Student: The target is an SRCR domain-containing protein from Deuterostomia, with this sequence: MHRLKKVRLVNGVQPGEGRLEIYHAGQWGTICDDGWDVNDVSVACRQLGYRNGGTPSVSSGFGFGSGTIWLDNVDCVGTETRIEHCPSQAWGDHNCGHDEDAGVYCYVPFD

The starting antibody Fv, numbered sequentially along each chain (H: heavy, L: light; target residues take no prefix), is: VH: QVQLQQSGAELVKPGASVKISCKASGYTTPGLKINWVKQRPGKGLEWIGQIGMNIGFTNYNGKFKGKATLTADKSSSTAYMQFSSLTSEDSAVYFCARPRPGSGNPFAYWGQGTTLTVSS VL: DIQMTQTTSSLSASLGDRVSISCRASQDSKKSFNWYQQKPDGTVKLLIHYGKKLASGVPSRFSGSGFGTDYSLTITNLEQEDIATYFCQQKHKRIHTFGAGTKLEIK

Tutor: Nothing here is measured; every structure and effect on binding is a computed prediction.

Student: Does the H:F57R/H:G102I variant bind more tightly or more loosely than the starting template?

Tutor: More loosely, by prediction. In the template, H:F57 in CDR-H2 rests against target F64 and D99, while H:G102 in CDR-H3 only grazes the surface around P56. The variant cannot be placed reliably, so its contacts are unknown. Losing the aromatic pairing with F64 may hurt, as may crowding from isoleucine.

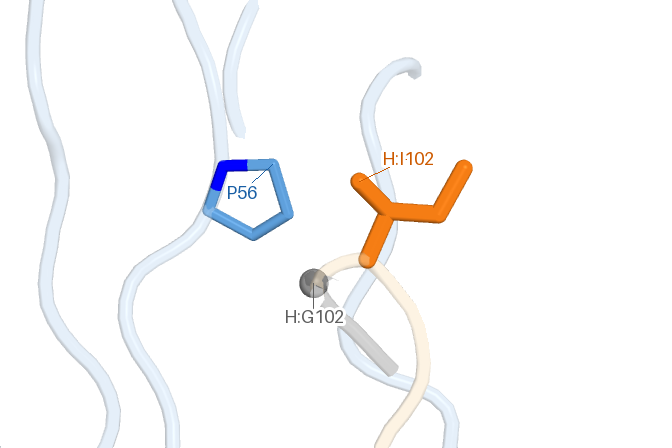
H:G102I is shown near target P56, with the old residue gray, the new one orange and the target's residues blue. The close-ups each come from a single predicted structure, whose polar contacts are dashed; the discussion ignores those that don't recur across predictions.

Student: Will the target be bound less tightly after H:T28I/H:K33R/H:I55W/L:S32N?

Tutor: No, the prediction is tighter binding, and this becomes the template. In CDR-H1, H:R33 keeps the lysine's salt bridge to D99 and its contact with S59. In CDR-H2, the broader H:W55 covers G63 as well as F64, plausibly a good fit because glycine leaves room for a flat ring. L:N32 gives up the serine's hydrogen bond to N95, and H:I28 makes no lasting contact. No single mutation can take the credit.

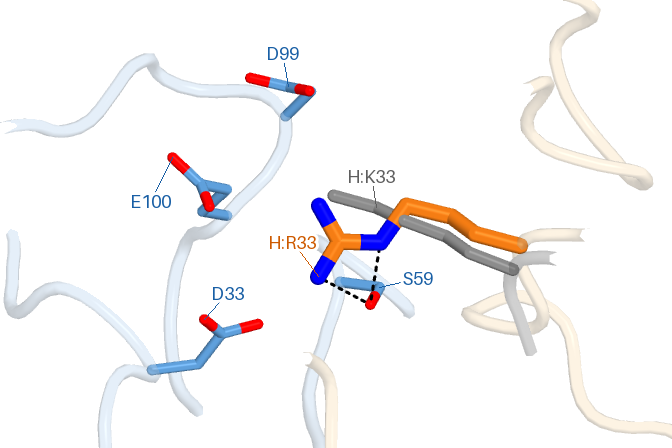
H:K33R is shown with target D33, S59, D99 and E100.

Student: Rate H:G102N/H:G104S as positive, negative or null for affinity.

Tutor: Positive in the prediction, so both are carried forward. These CDR-H3 glycines hardly reach the target. Now H:N102 leans on P56, and H:S104 sits against target D33 and hydrogen-bonds to its backbone, although H:N105 loses a hydrogen bond to D34. Modest polar side chains seem to fill gaps here.

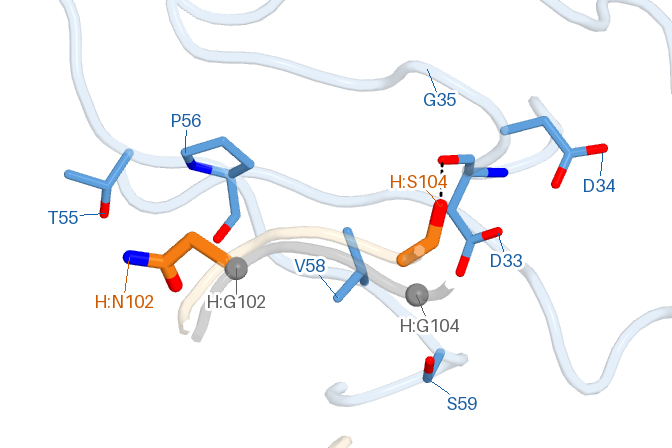
H:G102N and H:G104S are shown with target residues including D33, P56 and V58.

Student: Is H:R33L/H:N102F affinity-enhancing, affinity-reducing or neutral?

Tutor: It is predicted to reduce affinity, so the template stands. H:F102 extends the P56 contact to T55. But H:L33 merely touches S59, where arginine provides a salt bridge and a hydrogen bond to D99. The extra packing probably cannot repay leaving that carboxylate without this partner.

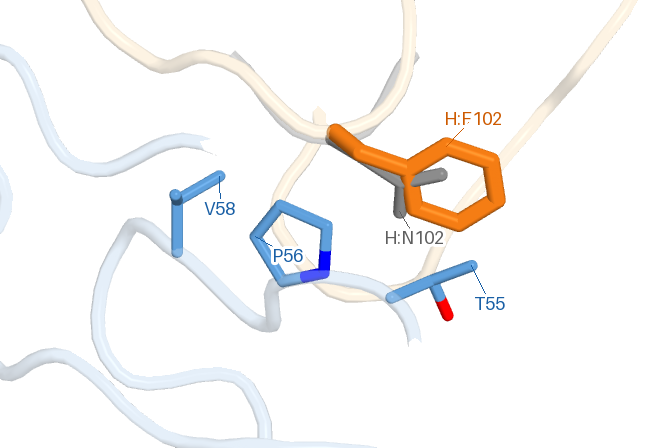
H:N102F is shown with target T55, P56 and V58.

Student: What's H:G31R/H:F57Y/H:S103K likely to do to binding?

Tutor: Likely diminish it greatly, and no dependable complex emerges. In the template, H:G31 and H:S103 both skim V58, and H:F57 lies on F64 and D99. Two long, charged side chains may fit poorly beside a valine, or the tyrosine hydroxyl may be unwelcome. The template stays.

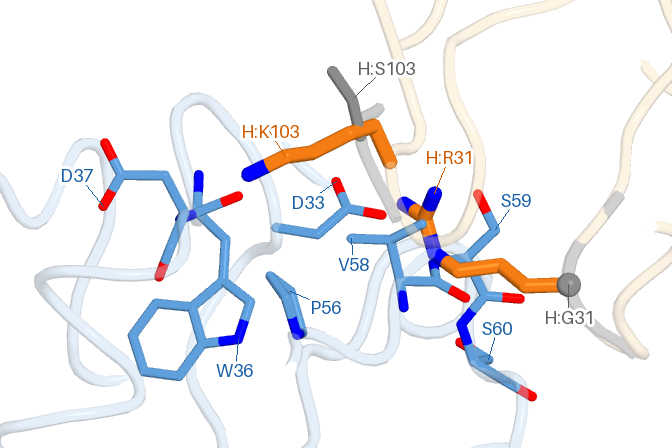
H:G31R and H:S103K are overlaid on the earlier design's pose, near target D37, V58 and S59.

Student: Does H:R33S/H:N102L/H:S104W give the target a stronger partner than the template?

Tutor: No, a far weaker one is predicted, with no trustworthy placement. Serine cannot replace the H:R33 salt bridge to D99. Tryptophan removes the H:S104 hydroxyl and may be too bulky beside target D33, while leucine changes the contact with P56. Any of these could contribute.

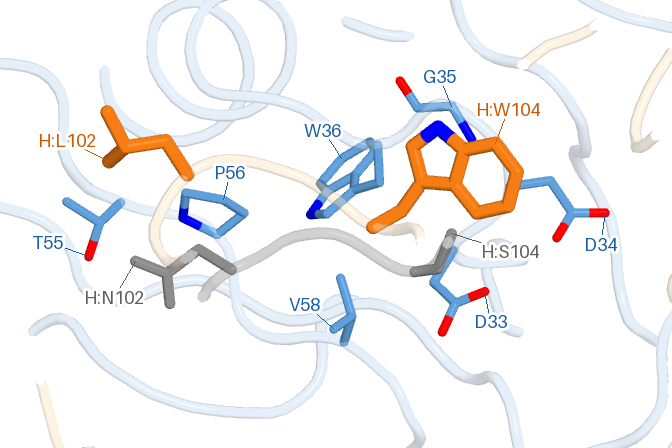
H:S104W and H:N102L are shown with target residues including D33, G35 and P56.

Student: Is binding tighter or looser with H:N102R/H:S103T/L:K30W/L:K53H?

Tutor: Much looser in the model, despite new contacts. H:R102 adds T55, Y105 and a hydrogen bond to the P56 backbone, while H:T103 still only brushes V58. In CDR-L1, L:W30 spreads over Q89, D93, H94 and N95 but forfeits the lysine's salt bridge to D93. In CDR-L2, L:H53 loses the bridges to D37 and D75. On this acidic surface, charge pairing appears to matter more than added coverage.

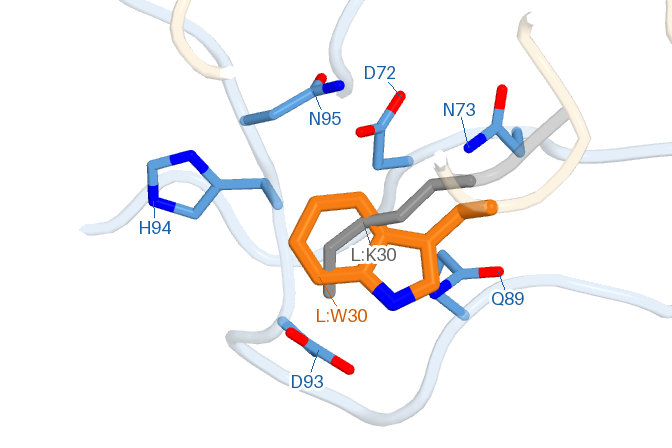
L:K30W is shown with target residues including N73, Q89, D93 and N95.

Student: Does H:W55R/H:S103R/L:K30S/L:R94Q loosen the hold on the target?

Tutor: Yes, the predicted loss is large, and the binding position becomes uncertain. The variant removes the charges that pair L:K30 with D93 and L:R94, in CDR-L3, with D99. Its new arginines replace residues lying near G63 and V58. Positive charge presumably helps only where it is suitably placed.

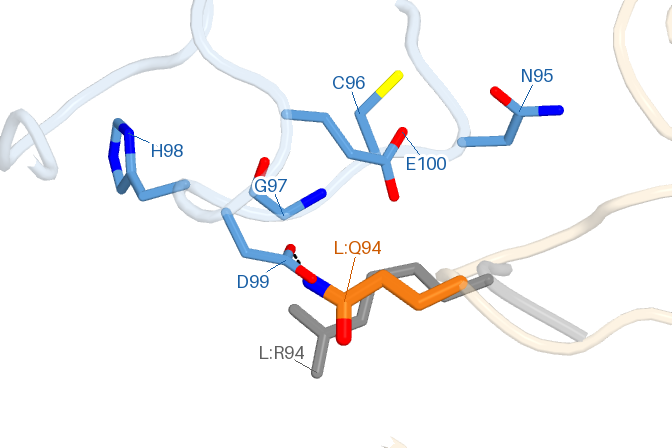
L:R94Q is shown with target residues including C96, G97 and D99.

Student: How would you rate L:N32H/L:K91Y for affinity?

Tutor: Strongly negative, most likely, with no convincing modelled complex. In the template, L:N32 hydrogen-bonds to D34, and L:K91 in CDR-L3 forms salt bridges with both D34 and E100. A neutral tyrosine cannot balance two carboxylates, which makes it the likelier cause, though histidine could also disturb the fit.

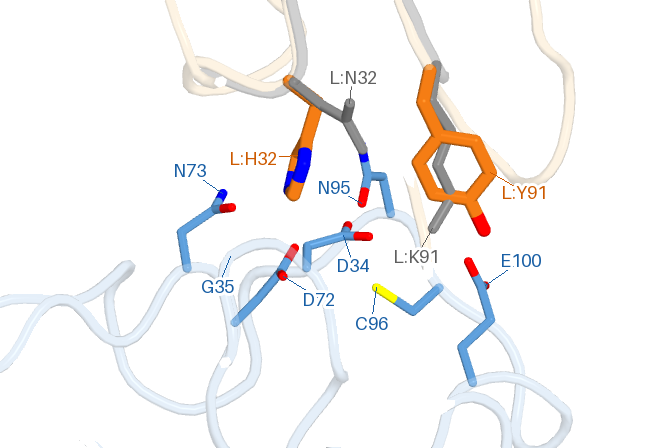
L:K91Y and L:N32H are overlaid on the earlier design's pose, near target D34, N95 and E100.

Student: How do you classify H:G52L/L:S29Y/L:K93Y?

Tutor: As affinity-enhancing in the prediction, making it the new template. H:L52 gives F64 another hydrophobic neighbor where glycine offers nothing. L:K93 scarcely meets N95, whereas L:Y93 lies against it, pairs with it backbone to backbone, and hydrogen-bonds to the backbone of target H94. L:Y29 remains peripheral. These gains seem to outweigh losses elsewhere, including the L:K53 bridge to D37. The lysine replaced at L:93 has no salt bridge to lose.

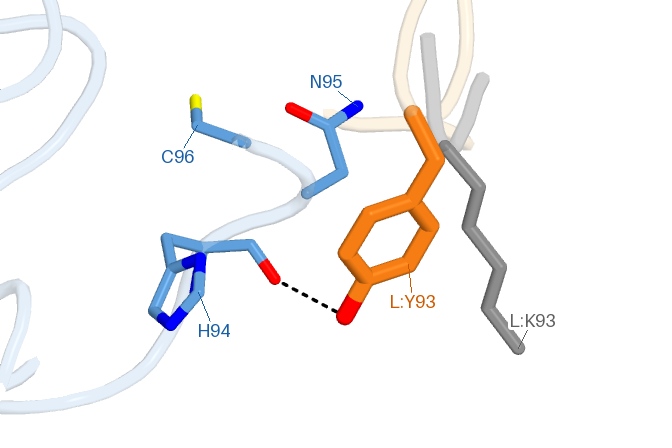
L:K93Y is shown with target H94, N95 and C96.

Student: What should H:R33Y/H:F57R/L:K30V/L:R94W do to binding?

Tutor: It is expected to diminish it sharply, so the template holds. No reliable structure results, but the mutations take away both arginines paired with D99, the lysine paired with D93, and the H:F57 ring on F64. A new arginine at H:57, although that position borders D99, apparently cannot compensate.

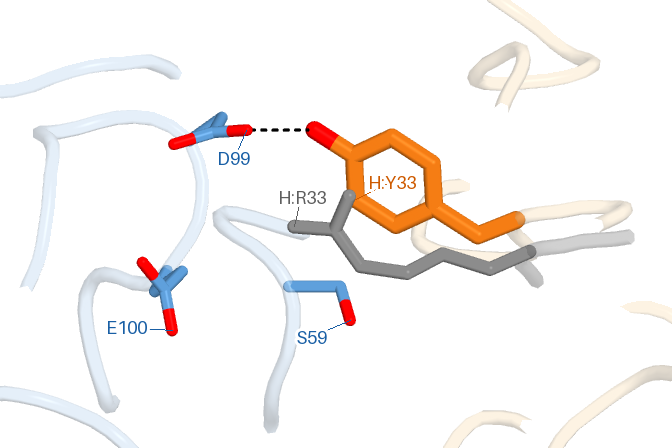
H:R33Y is shown with target S59, D99 and E100.

Student: Does the target get a stronger partner from H:W55I/H:S103L/L:K91Y/L:R94H?

Tutor: No, a much weaker one, by prediction. L:Y91 touches D34 but loses the bridges to D34 and E100. L:H94 trades the D99 bridge for a hydrogen bond to E100. H:I55 keeps F64 but lets go of S60 and G63, and H:L103 reaches D37. New hydrogen bonds elsewhere do not rescue it. Both variants carrying L:K91Y fare badly, which points toward that lysine without isolating it.

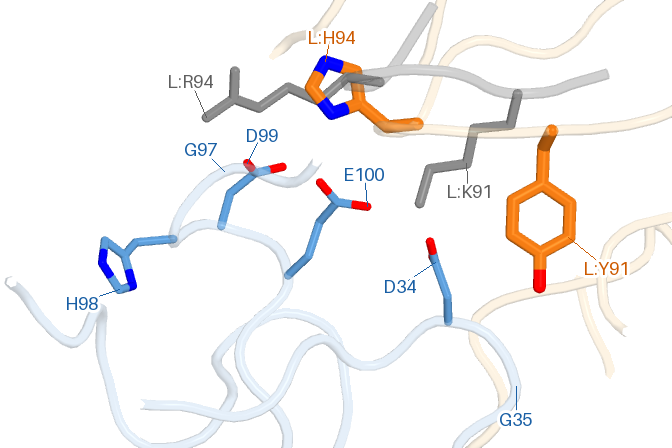
L:R94H and L:K91Y are shown with target residues including D34, D99 and E100.

Student: Does H:G31N/L:R94K bind more tightly or more loosely than the template?

Tutor: More loosely, the model says. L:K94 preserves the D99 salt bridge, though not the arginine's packing. H:N31 improves on glycine's faint contact, touching S59 and G61 and hydrogen-bonding to the V58 backbone. Meanwhile H:P30 leaves G61, H:S104 leaves V58, and L:Y93 loses its bond to target H94. Small shifts may be responsible, but the contacts give no clear explanation.

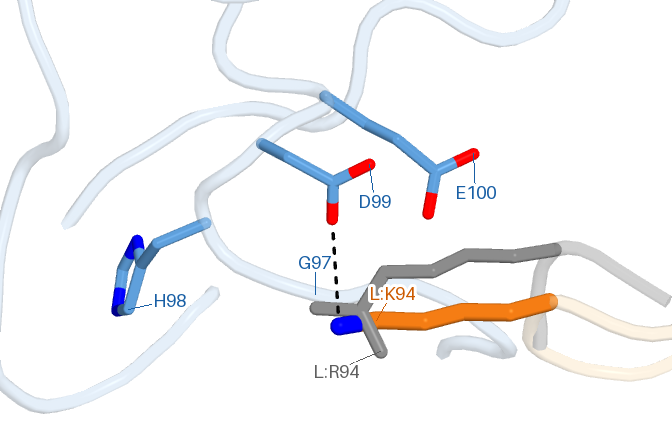
L:R94K is shown with target G97, H98, D99 and E100.

Student: Will binding be less tight after H:S103L/L:F33L?

Tutor: No, it is predicted to be about equally tight, and the template is kept. H:L103 lies against D37, where serine only brushes V58, but a hydrocarbon has little to offer a carboxylate. L:33 makes no lasting target contact either way. This suggests H:S103L is not, by itself, behind the earlier large loss.

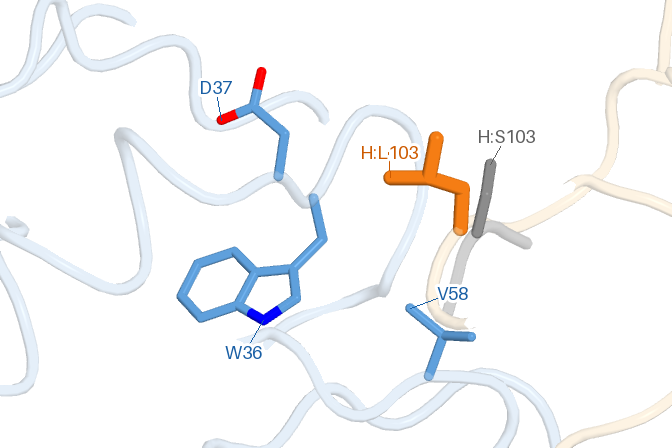
H:S103L is shown with target W36, D37 and V58.

Student: Is H:W55V/H:N102D/L:N32Y/L:R94N positive, negative or null for affinity?

Tutor: Most likely null, so the template is unchanged. H:V55 retains only F64, H:D102 rests on P56 as asparagine does, and L:Y32 loses a faint touch on D34. L:N94 gives up the salt bridge but hydrogen-bonds to both D99 and E100, and L:K53 regains D37. Those gains may offset the losses, so neither L:R94 nor H:W55 looks indispensable.

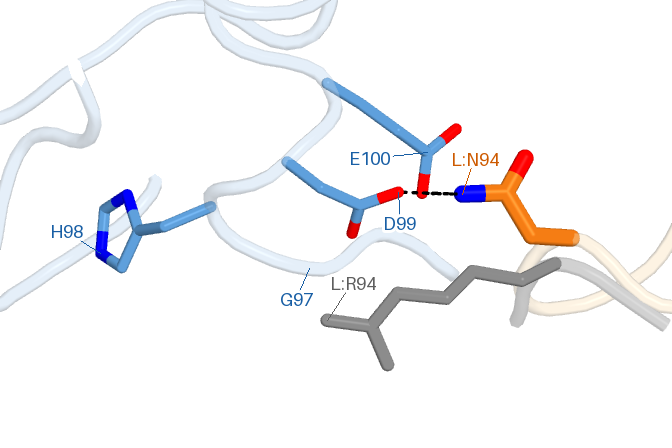
L:R94N is shown with target G97, H98, D99 and E100.

Student: Which design is best overall?

Tutor: The one carrying H:T28I/H:K33R/H:G52L/H:I55W/H:G102N/H:G104S/L:S29Y/L:S32N/L:K93Y. It is predicted to bind far better than the start, with a confidently modelled interface. Its sequence is: VH: QVQLQQSGAELVKPGASVKISCKASGYITPGLRINWVKQRPGKGLEWIGQILMNWGFTNYNGKFKGKATLTADKSSSTAYMQFSSLTSEDSAVYFCARPRPNSSNPFAYWGQGTTLTVSS VL: DIQMTQTTSSLSASLGDRVSISCRASQDYKKNFNWYQQKPDGTVKLLIHYGKKLASGVPSRFSGSGFGTDYSLTITNLEQEDIATYFCQQKHYRIHTFGAGTKLEIK

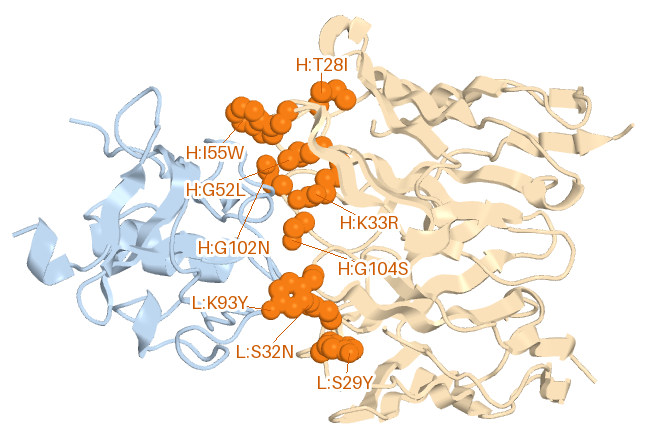
The whole final complex is shown with the target pale blue, the binder pale orange and the side chains that differ from the start as orange spheres.

Student: What does this target want from a binder?

Tutor: The predictions favor positive side chains placed against its acidic loops: H:R33 at D99, L:K91 between D34 and E100, L:K30 at D93 and L:K53 at D75. L:R94 also pairs with D99, though asparagine bonding to D99 and E100 is tolerated in one combination.

Around F64 they favor hydrophobic residues, here H:L52, H:W55 and H:F57. Aromatics that also hydrogen-bond suit the exposed backbone, with L:Y50 at G35 and L:Y93 at target H94 and N95. Compact polar residues suit H:102 beside P56 and H:104 beside target D33.

They disfavor trading salt bridges for bulk, replacing H:F57, enlarging H:G31, and putting long or bulky hydrophobic residues at H:102 and H:104 or positive charges at H:102 and H:103. Since the mutations come in groups, these preferences remain inferences.